Minibinder variants against a Lactobacillus iners DUF4258 protein

The target is the DUF4258 domain-containing protein from Lactobacillus iners.

Target sequence: MFVKTAHAKIRQSQRNISNIDIEKALRNPIHKESIITDELGRKSQKIIGDFTTVVINPDTMEVITTYPTKKSKRQRYLKWR

Starting binder: MSESERIVRAALRKVRAAFAAAGLAPPESSRELAEKLLRVYDAGATDAELERVVENFDDPDEYDAGRLILEVIREERAQ

Computed backbone of the complex, before any changes:
Amino acid sequence: MFVKTAHAKIRQSQRNISNIDIEKALRNPIHKESIITDELGRKSQKIIGDFTTVVINPDTMEVITTYPTKKSKRQRYLKWR
Amino acid sequence: MSESERIVRAALRKVRAAFAAAGLAPPESSRELAEKLLRVYDAGATDAELERVVENFDDPDEYDAGRLILEVIREERAQ
């Protein structure tokens, strides 16, 4: 379903994030931040799940990195849903 | 090239170098973080306010980059 960069695989392992955690965030995000474009024209977007946040390239759906969703961020966005 | 752009580029060079030394890629958002922190600094934010902005970054790597960016901004603005 999704392709991960080498960086994303490293961070996933270091942070004890499963592929299921990533899938849940992508299928049922509590928030999606605005798309940003870097100096090389590469796009990225933070997809915030309940417990896991995933950064993707929205054109390719490649996972760039992943990290735990901060508790304060979860509380904020769940309040607004 | 503006003074702000020169400072942003200097900050990005430091972030890239530090992350490369650790064998890591810098955050994709590094430029946006540098631009935000410079705007907040130039608006007169206190050190505590700047620290709070950095602490609120989502990605732990963004936090590390933000601390380096603030170092560069302070150095460049002190000249």

Every structure and every effect on binding described here is a computed prediction, not a measurement.

1. We evaluate E62D, and this binder is predicted to bind more weakly than the starting design, which remains the incumbent. The replacement keeps the negative charge in the binder's fourth helix but shortens its reach by one carbon. Neither design docks reliably, so contacts cannot explain the difference.

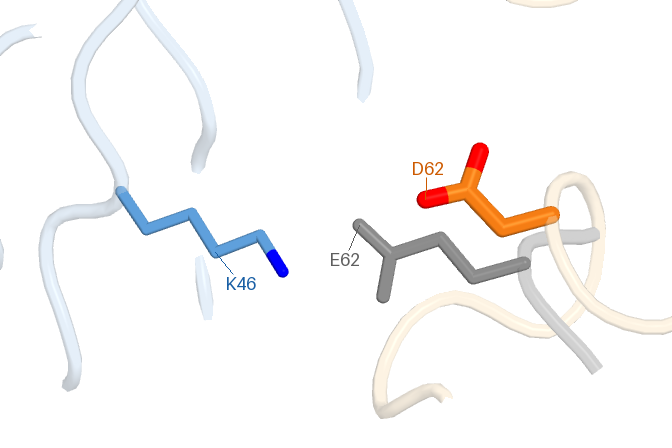
E62D near target Lys46, with the old side chain in gray, the new one in orange and target residues in blue. Throughout, dashed lines are the polar contacts of just the one model drawn; the discussion ignores those that don't recur across predictions.

2. So, E28N/Y63Q versus the incumbent: the variant is predicted to bind tighter, and it takes over. A defined complex now appears, with the binder's loop residue Asn28 resting against target Ser44 and its Gln63 grazing target Lys70. One replacement removes a charge and the other an aromatic ring, and either could be responsible.

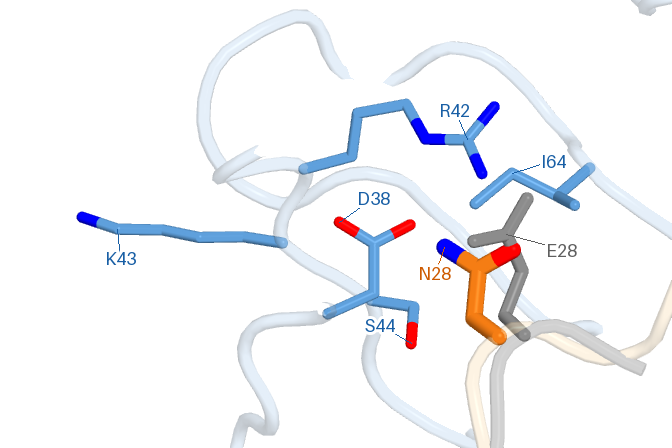
E28N with target Asp38, Arg42, Lys43, Ser44 and Ile64.

3. With N28D, predicted binding goes down. Binder Asn28 lies against target Ser44, whereas the aspartate variant has no dependable placement. The two side chains are nearly the same shape, so the likely problem is the negative charge, perhaps because target Asp38 is nearby.

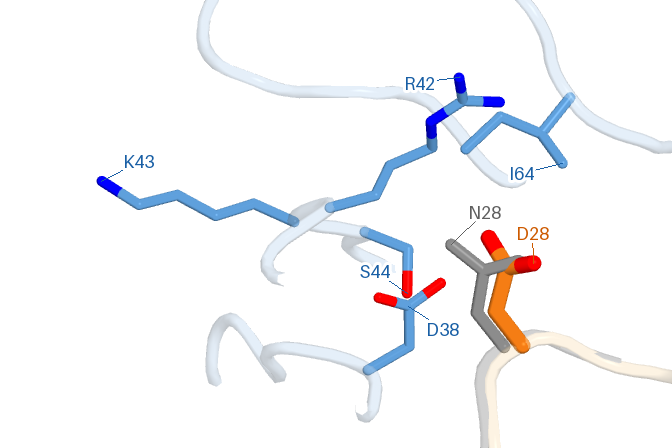
N28D beside target Asp38, Arg42 and Ser44.

4. Evaluating L12K/D59V/D61W gives a binder expected to bind far more weakly than the incumbent. Binder Leu12 only brushes target Glu39, but the aspartates do more: Asp59 pairs with target Arg15 and leans on target Tyr67, while Asp61 hydrogen-bonds to target His7 and forms salt bridges with target Arg11 and Arg15. Removing both charges plausibly explains why docking becomes uncertain, though no replacement is isolated.

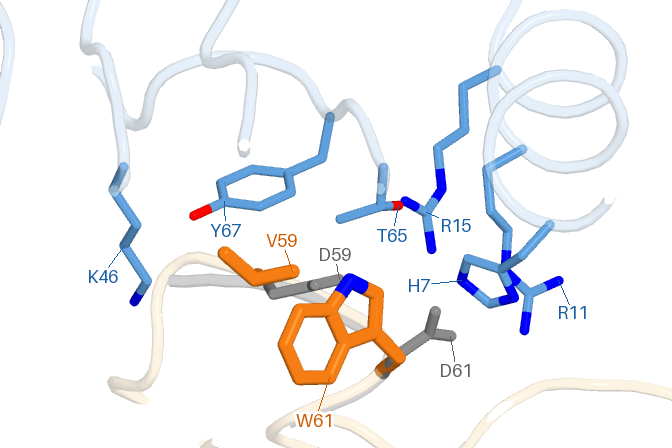
D61W and D59V, overlaid on the incumbent's pose, with target His7, Arg11, Arg15 and Tyr67.

5. R16D/D58E/D61E versus the incumbent: modelled binding is far weaker. Binder Arg16 forms a salt bridge with target Glu39, which an aspartate would tend to repel. Binder Asp58 pairs with target Lys46 and Lys73, and lengthening it and binder Asp61 could misalign their carboxylates. The variant finds no clear orientation, and these causes cannot be separated.

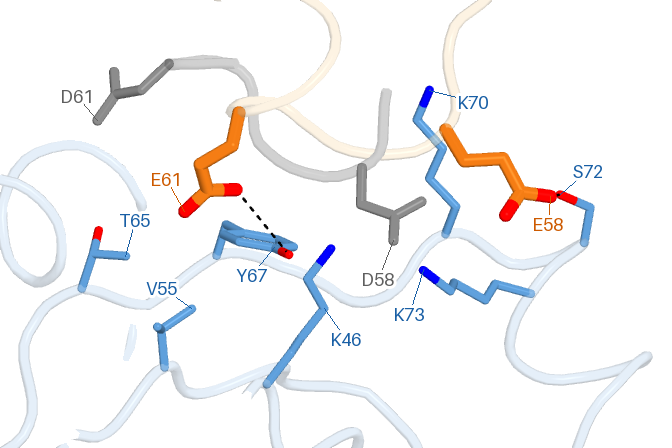
D58E and D61E with target Lys46, Tyr67, Lys70 and Lys73.

6. For L12K/F57Y/Q63M, computed binding goes down. In the incumbent, Phe57 hydrogen-bonds through its backbone to target Lys70, while Leu12 and Gln63 only skim the target. None is an obvious side-chain anchor, so the contacts do not explain why the variant loses its defined placement.

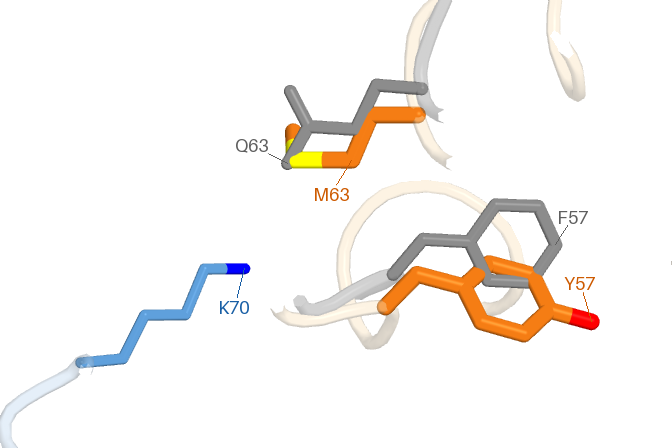
F57Y and Q63M near target Lys70.

7. We evaluate D59H, and this binder is predicted to bind far more weakly than the incumbent. The binder's loop aspartate meets target Arg15 and Tyr67; with histidine, the complex is no longer well defined. A bulkier, mostly neutral ring probably suits this spot less than a compact acid does.

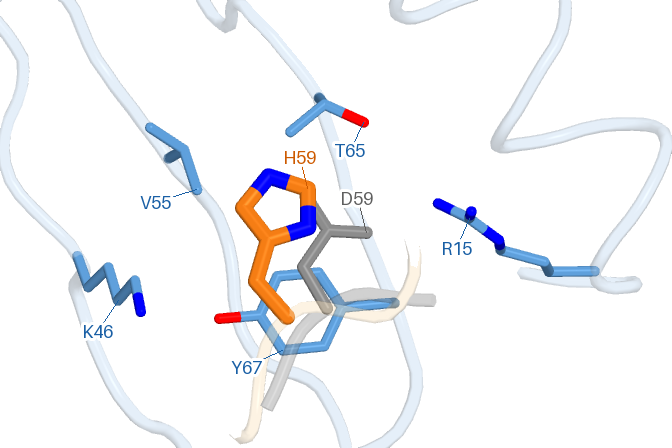
D59H with target Arg15, Lys46, Thr65 and Tyr67.

8. So, D61N against the incumbent: the variant is expected to bind far more weakly. Asparagine keeps the size of binder Asp61 and can still hydrogen-bond, but cannot form its salt bridges with target Arg11 and Arg15. Docking becomes unreliable, which argues that the charge itself matters at this position in the fourth helix.

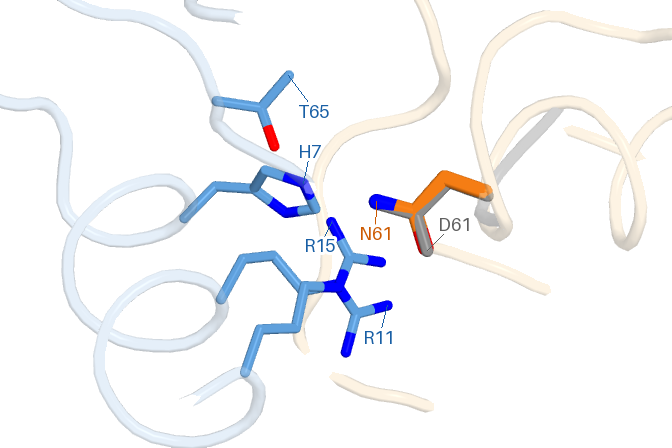
D61N, overlaid on the incumbent's pose, with target His7, Arg11, Arg15 and Thr65.

9. With L12V/N28R/E32R, predicted binding goes up sharply, and all three replacements enter the incumbent. Binder Arg28 extends the contact with target Ser44 to target Asp38, Arg42 and Ile64, despite sharing Arg42's charge. Binder Arg32 still lies against target Ile36 and adds a hydrogen bond to the backbone of target Thr37. Binder Val12, like the leucine, just brushes target Glu39, whose salt bridge with binder Arg31 disappears. The broader coverage of the target's strands probably helps, but the gain belongs to the set.

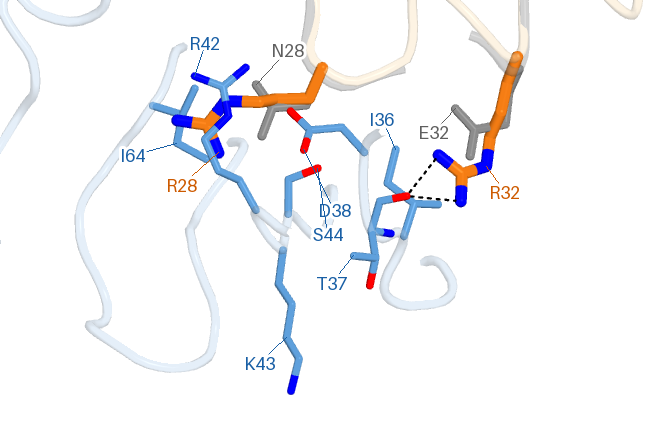
N28R and E32R with target Ile36, Thr37, Asp38, Arg42 and Ser44.

10. Evaluating R28Q/D59L/P60D gives far weaker predicted binding than the incumbent's. The variant gives up Arg28 and Asp59, along with Pro60, which sits against target Arg15 and Tyr67, and it has no reliable placement. An acid at binder position 60 evidently does not make up for these combined losses.

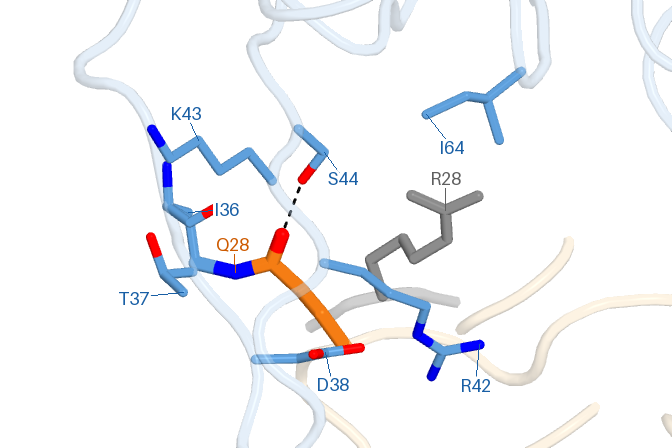
R28Q among target Ile36, Asp38, Arg42, Ser44 and Ile64.

11. D58E versus the incumbent: the variant is modelled to bind far more weakly. Yet binder Glu58 keeps the salt bridges to target Lys46 and Lys73, the contact with target Tyr67 and the proximity to negatively charged target Glu33. Binder Arg28 meanwhile leaves target Ser44 and hydrogen-bonds to the backbone of target Lys43. These contacts hardly explain so large a drop; the extra carbon may strain the loop.

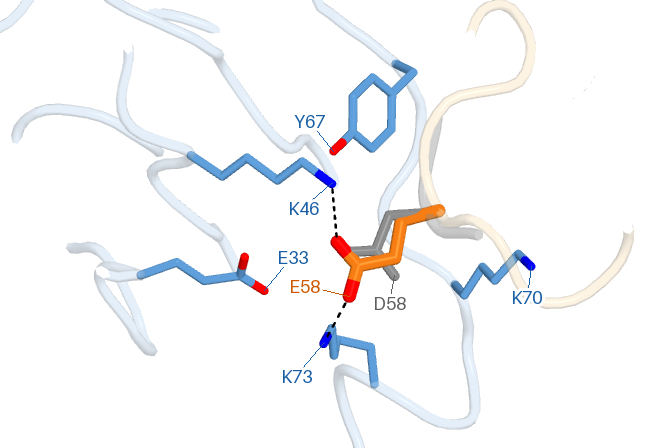
D58E with target Glu33, Lys46, Tyr67 and Lys73.

12. For R9E/R16N/R28V, predicted binding stays about level, and the incumbent stands. Binder position 9 makes no lasting contact either way, while Asn16 loses the arginine's salt bridge to target Glu39. Binder Val28 nestles against target Ile36, Thr37, Asp38, Arg42 and Ser44, and the backbones of binder Pro26 and Pro27 gain hydrogen bonds to target Arg42. Binder Leu24 parts from target Arg11, and binder Asp59 loses its bridge to target Arg15. Gains and losses may cancel.

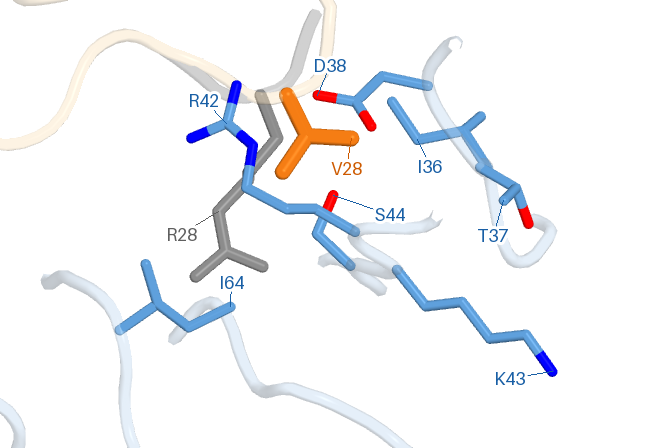
R28V with target Ile36, Thr37, Asp38, Arg42 and Ser44.

13. We evaluate L24H/P60I, and this binder is expected to bind far more weakly than the incumbent. The binder's loop residue Leu24 lies against target His7, Ile10 and Arg11, and its Pro60 against target Arg15 and Tyr67. The variant cannot be placed with confidence; added polarity at the first site or loss of the rigid ring at the second could be to blame.

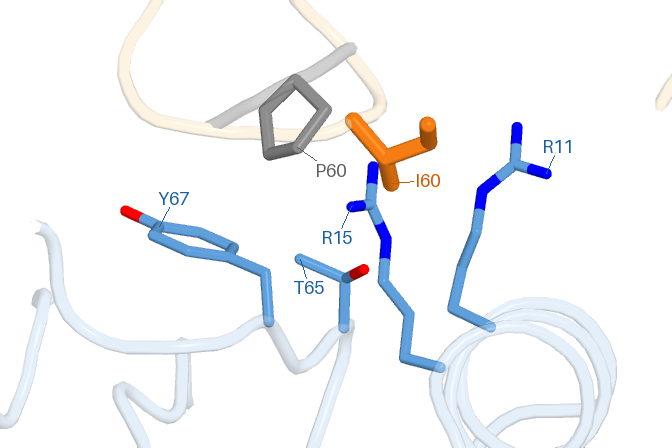
P60I near target Arg11, Arg15, Thr65 and Tyr67.

14. So, R28V alone versus the incumbent: the variant is predicted to bind tighter and is carried forward. Binder Val28 fits against target Ile36, Asp38, Arg42, Lys43 and Ser44. Removing a positive charge beside target Arg42 may be what lets that residue again hydrogen-bond to the backbones of binder Pro26 and Pro27. The gain comes despite binder Asp59 losing its bridge to target Arg15, and suggests that R9E/R16N together offset valine's benefit in step 12.

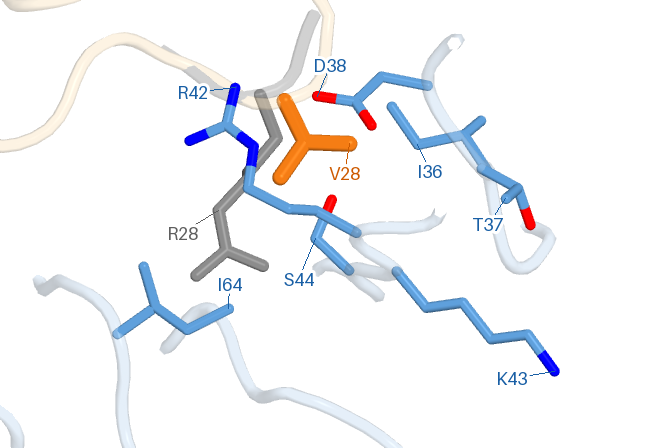
R28V with target Ile36, Asp38, Arg42, Lys43 and Ser44.

15. With R31H/D61Y, computed binding goes down steeply. Binder Arg31 touches target Glu39, and binder Asp61 engages target His7, Arg11 and Arg15; the variant has no well-defined docking. Losing that acid is the likelier cause, given step 8, though the histidine may contribute.

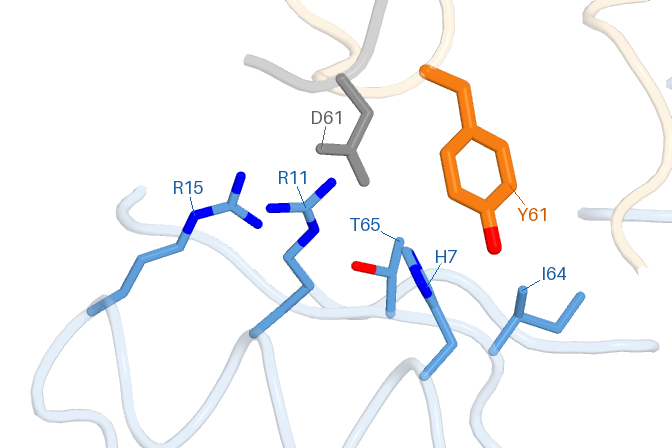
D61Y with target His7, Arg11, Arg15, Ile64 and Thr65.

16. Evaluating L24Y gives a binder predicted to bind far more weakly than the incumbent. Binder Tyr24 stays against target His7, reaches target Arg11 and hydrogen-bonds to target Gln14, but loses leucine's contact with target Ile10. Binder Val28 also slips off target Lys43. The new hydrogen bond apparently cannot repay the lost hydrophobic fit.

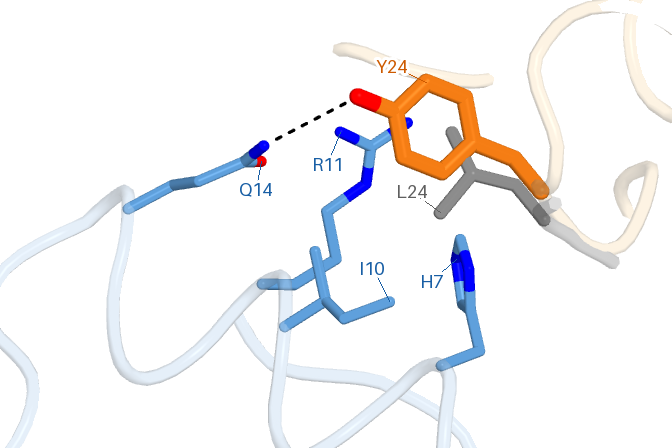
L24Y with target His7, Ile10, Arg11 and Gln14.

17. P60A against the incumbent: modelled binding is far weaker. Proline, at the start of the binder's fourth helix, rests on target Arg15 and Tyr67, whereas alanine only grazes Arg15. Binder Asp59 regains its salt bridge, but binder Pro27, Val28 and Arg31 lose contacts with target Arg42, Lys43 and Glu39, respectively. The ring probably supplies both contact surface and a rigidity that aligns the wider interface.

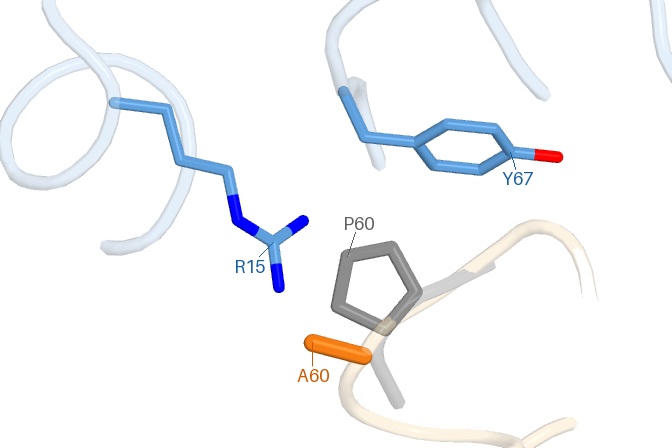
P60A beside target Arg15 and Tyr67.

18. For D58W/P60Y, predicted binding falls a long way. Tryptophan cannot reproduce binder Asp58's salt bridges to target Lys46 and Lys73, and tyrosine is much larger than the proline seated on target Arg15 and Tyr67. No reliable complex emerges, plausibly through both lost charge and crowding.

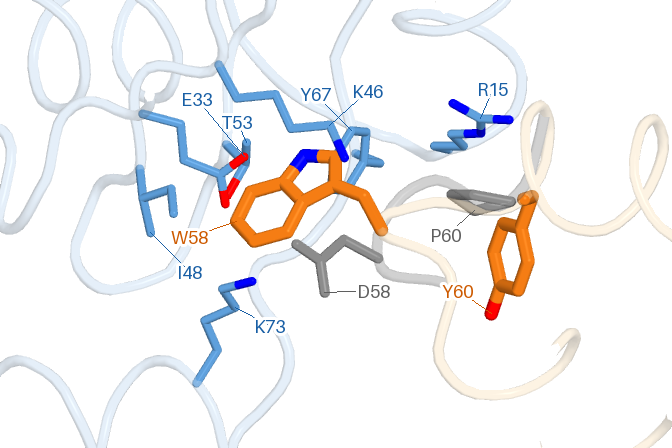
D58W and P60Y, overlaid on the incumbent's pose, with target Arg15, Lys46, Tyr67 and Lys73.

The best design overall is the incumbent from step 14, which carries L12V/E28V/E32R/Y63Q relative to the start and is predicted to bind far more strongly.

Final binder: MSESERIVRAAVRKVRAAFAAAGLAPPVSSRRLAEKLLRVYDAGATDAELERVVENFDDPDEQDAGRLILEVIREERAQ

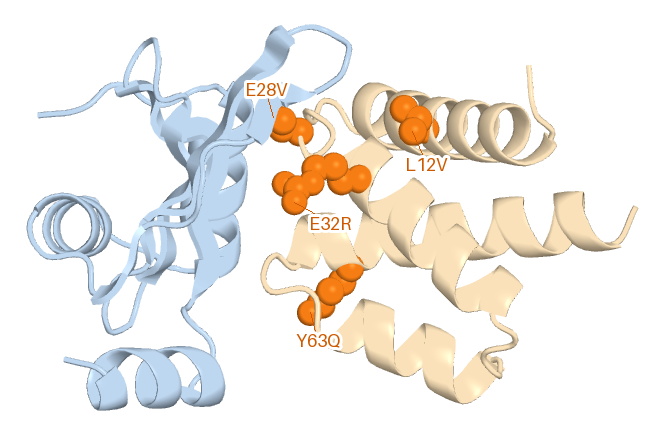
The final complex, with the target in pale blue, the binder in pale orange and side chains that differ from the start as orange spheres.

Against this target, the predictions favor a compact acidic stretch at binder positions 58 to 61. Asp58 faces target Lys46 and Lys73, Asp59 and Pro60 rest on target Tyr67, and Asp61 engages target His7, Arg11 and Arg15. Even a longer acid at 58, an amide at 61 or alanine at 60 carries a large predicted cost, as does histidine at 59. Next door, binder Glu62 reaches target Lys46 and is preferred to the shorter aspartate.

In the binder's first loop, the predictions favor aliphatic side chains: Leu24 against target His7 and Ile10, and Val28 against the target's strands, with the backbone between them hydrogen-bonding to target His7 and Arg42. Tyrosine at 24 and an acid at 28 are best avoided. Binder Arg16, paired with target Glu39, and binder Arg32, lying on target Ile36, look worth keeping, although neither is tested alone.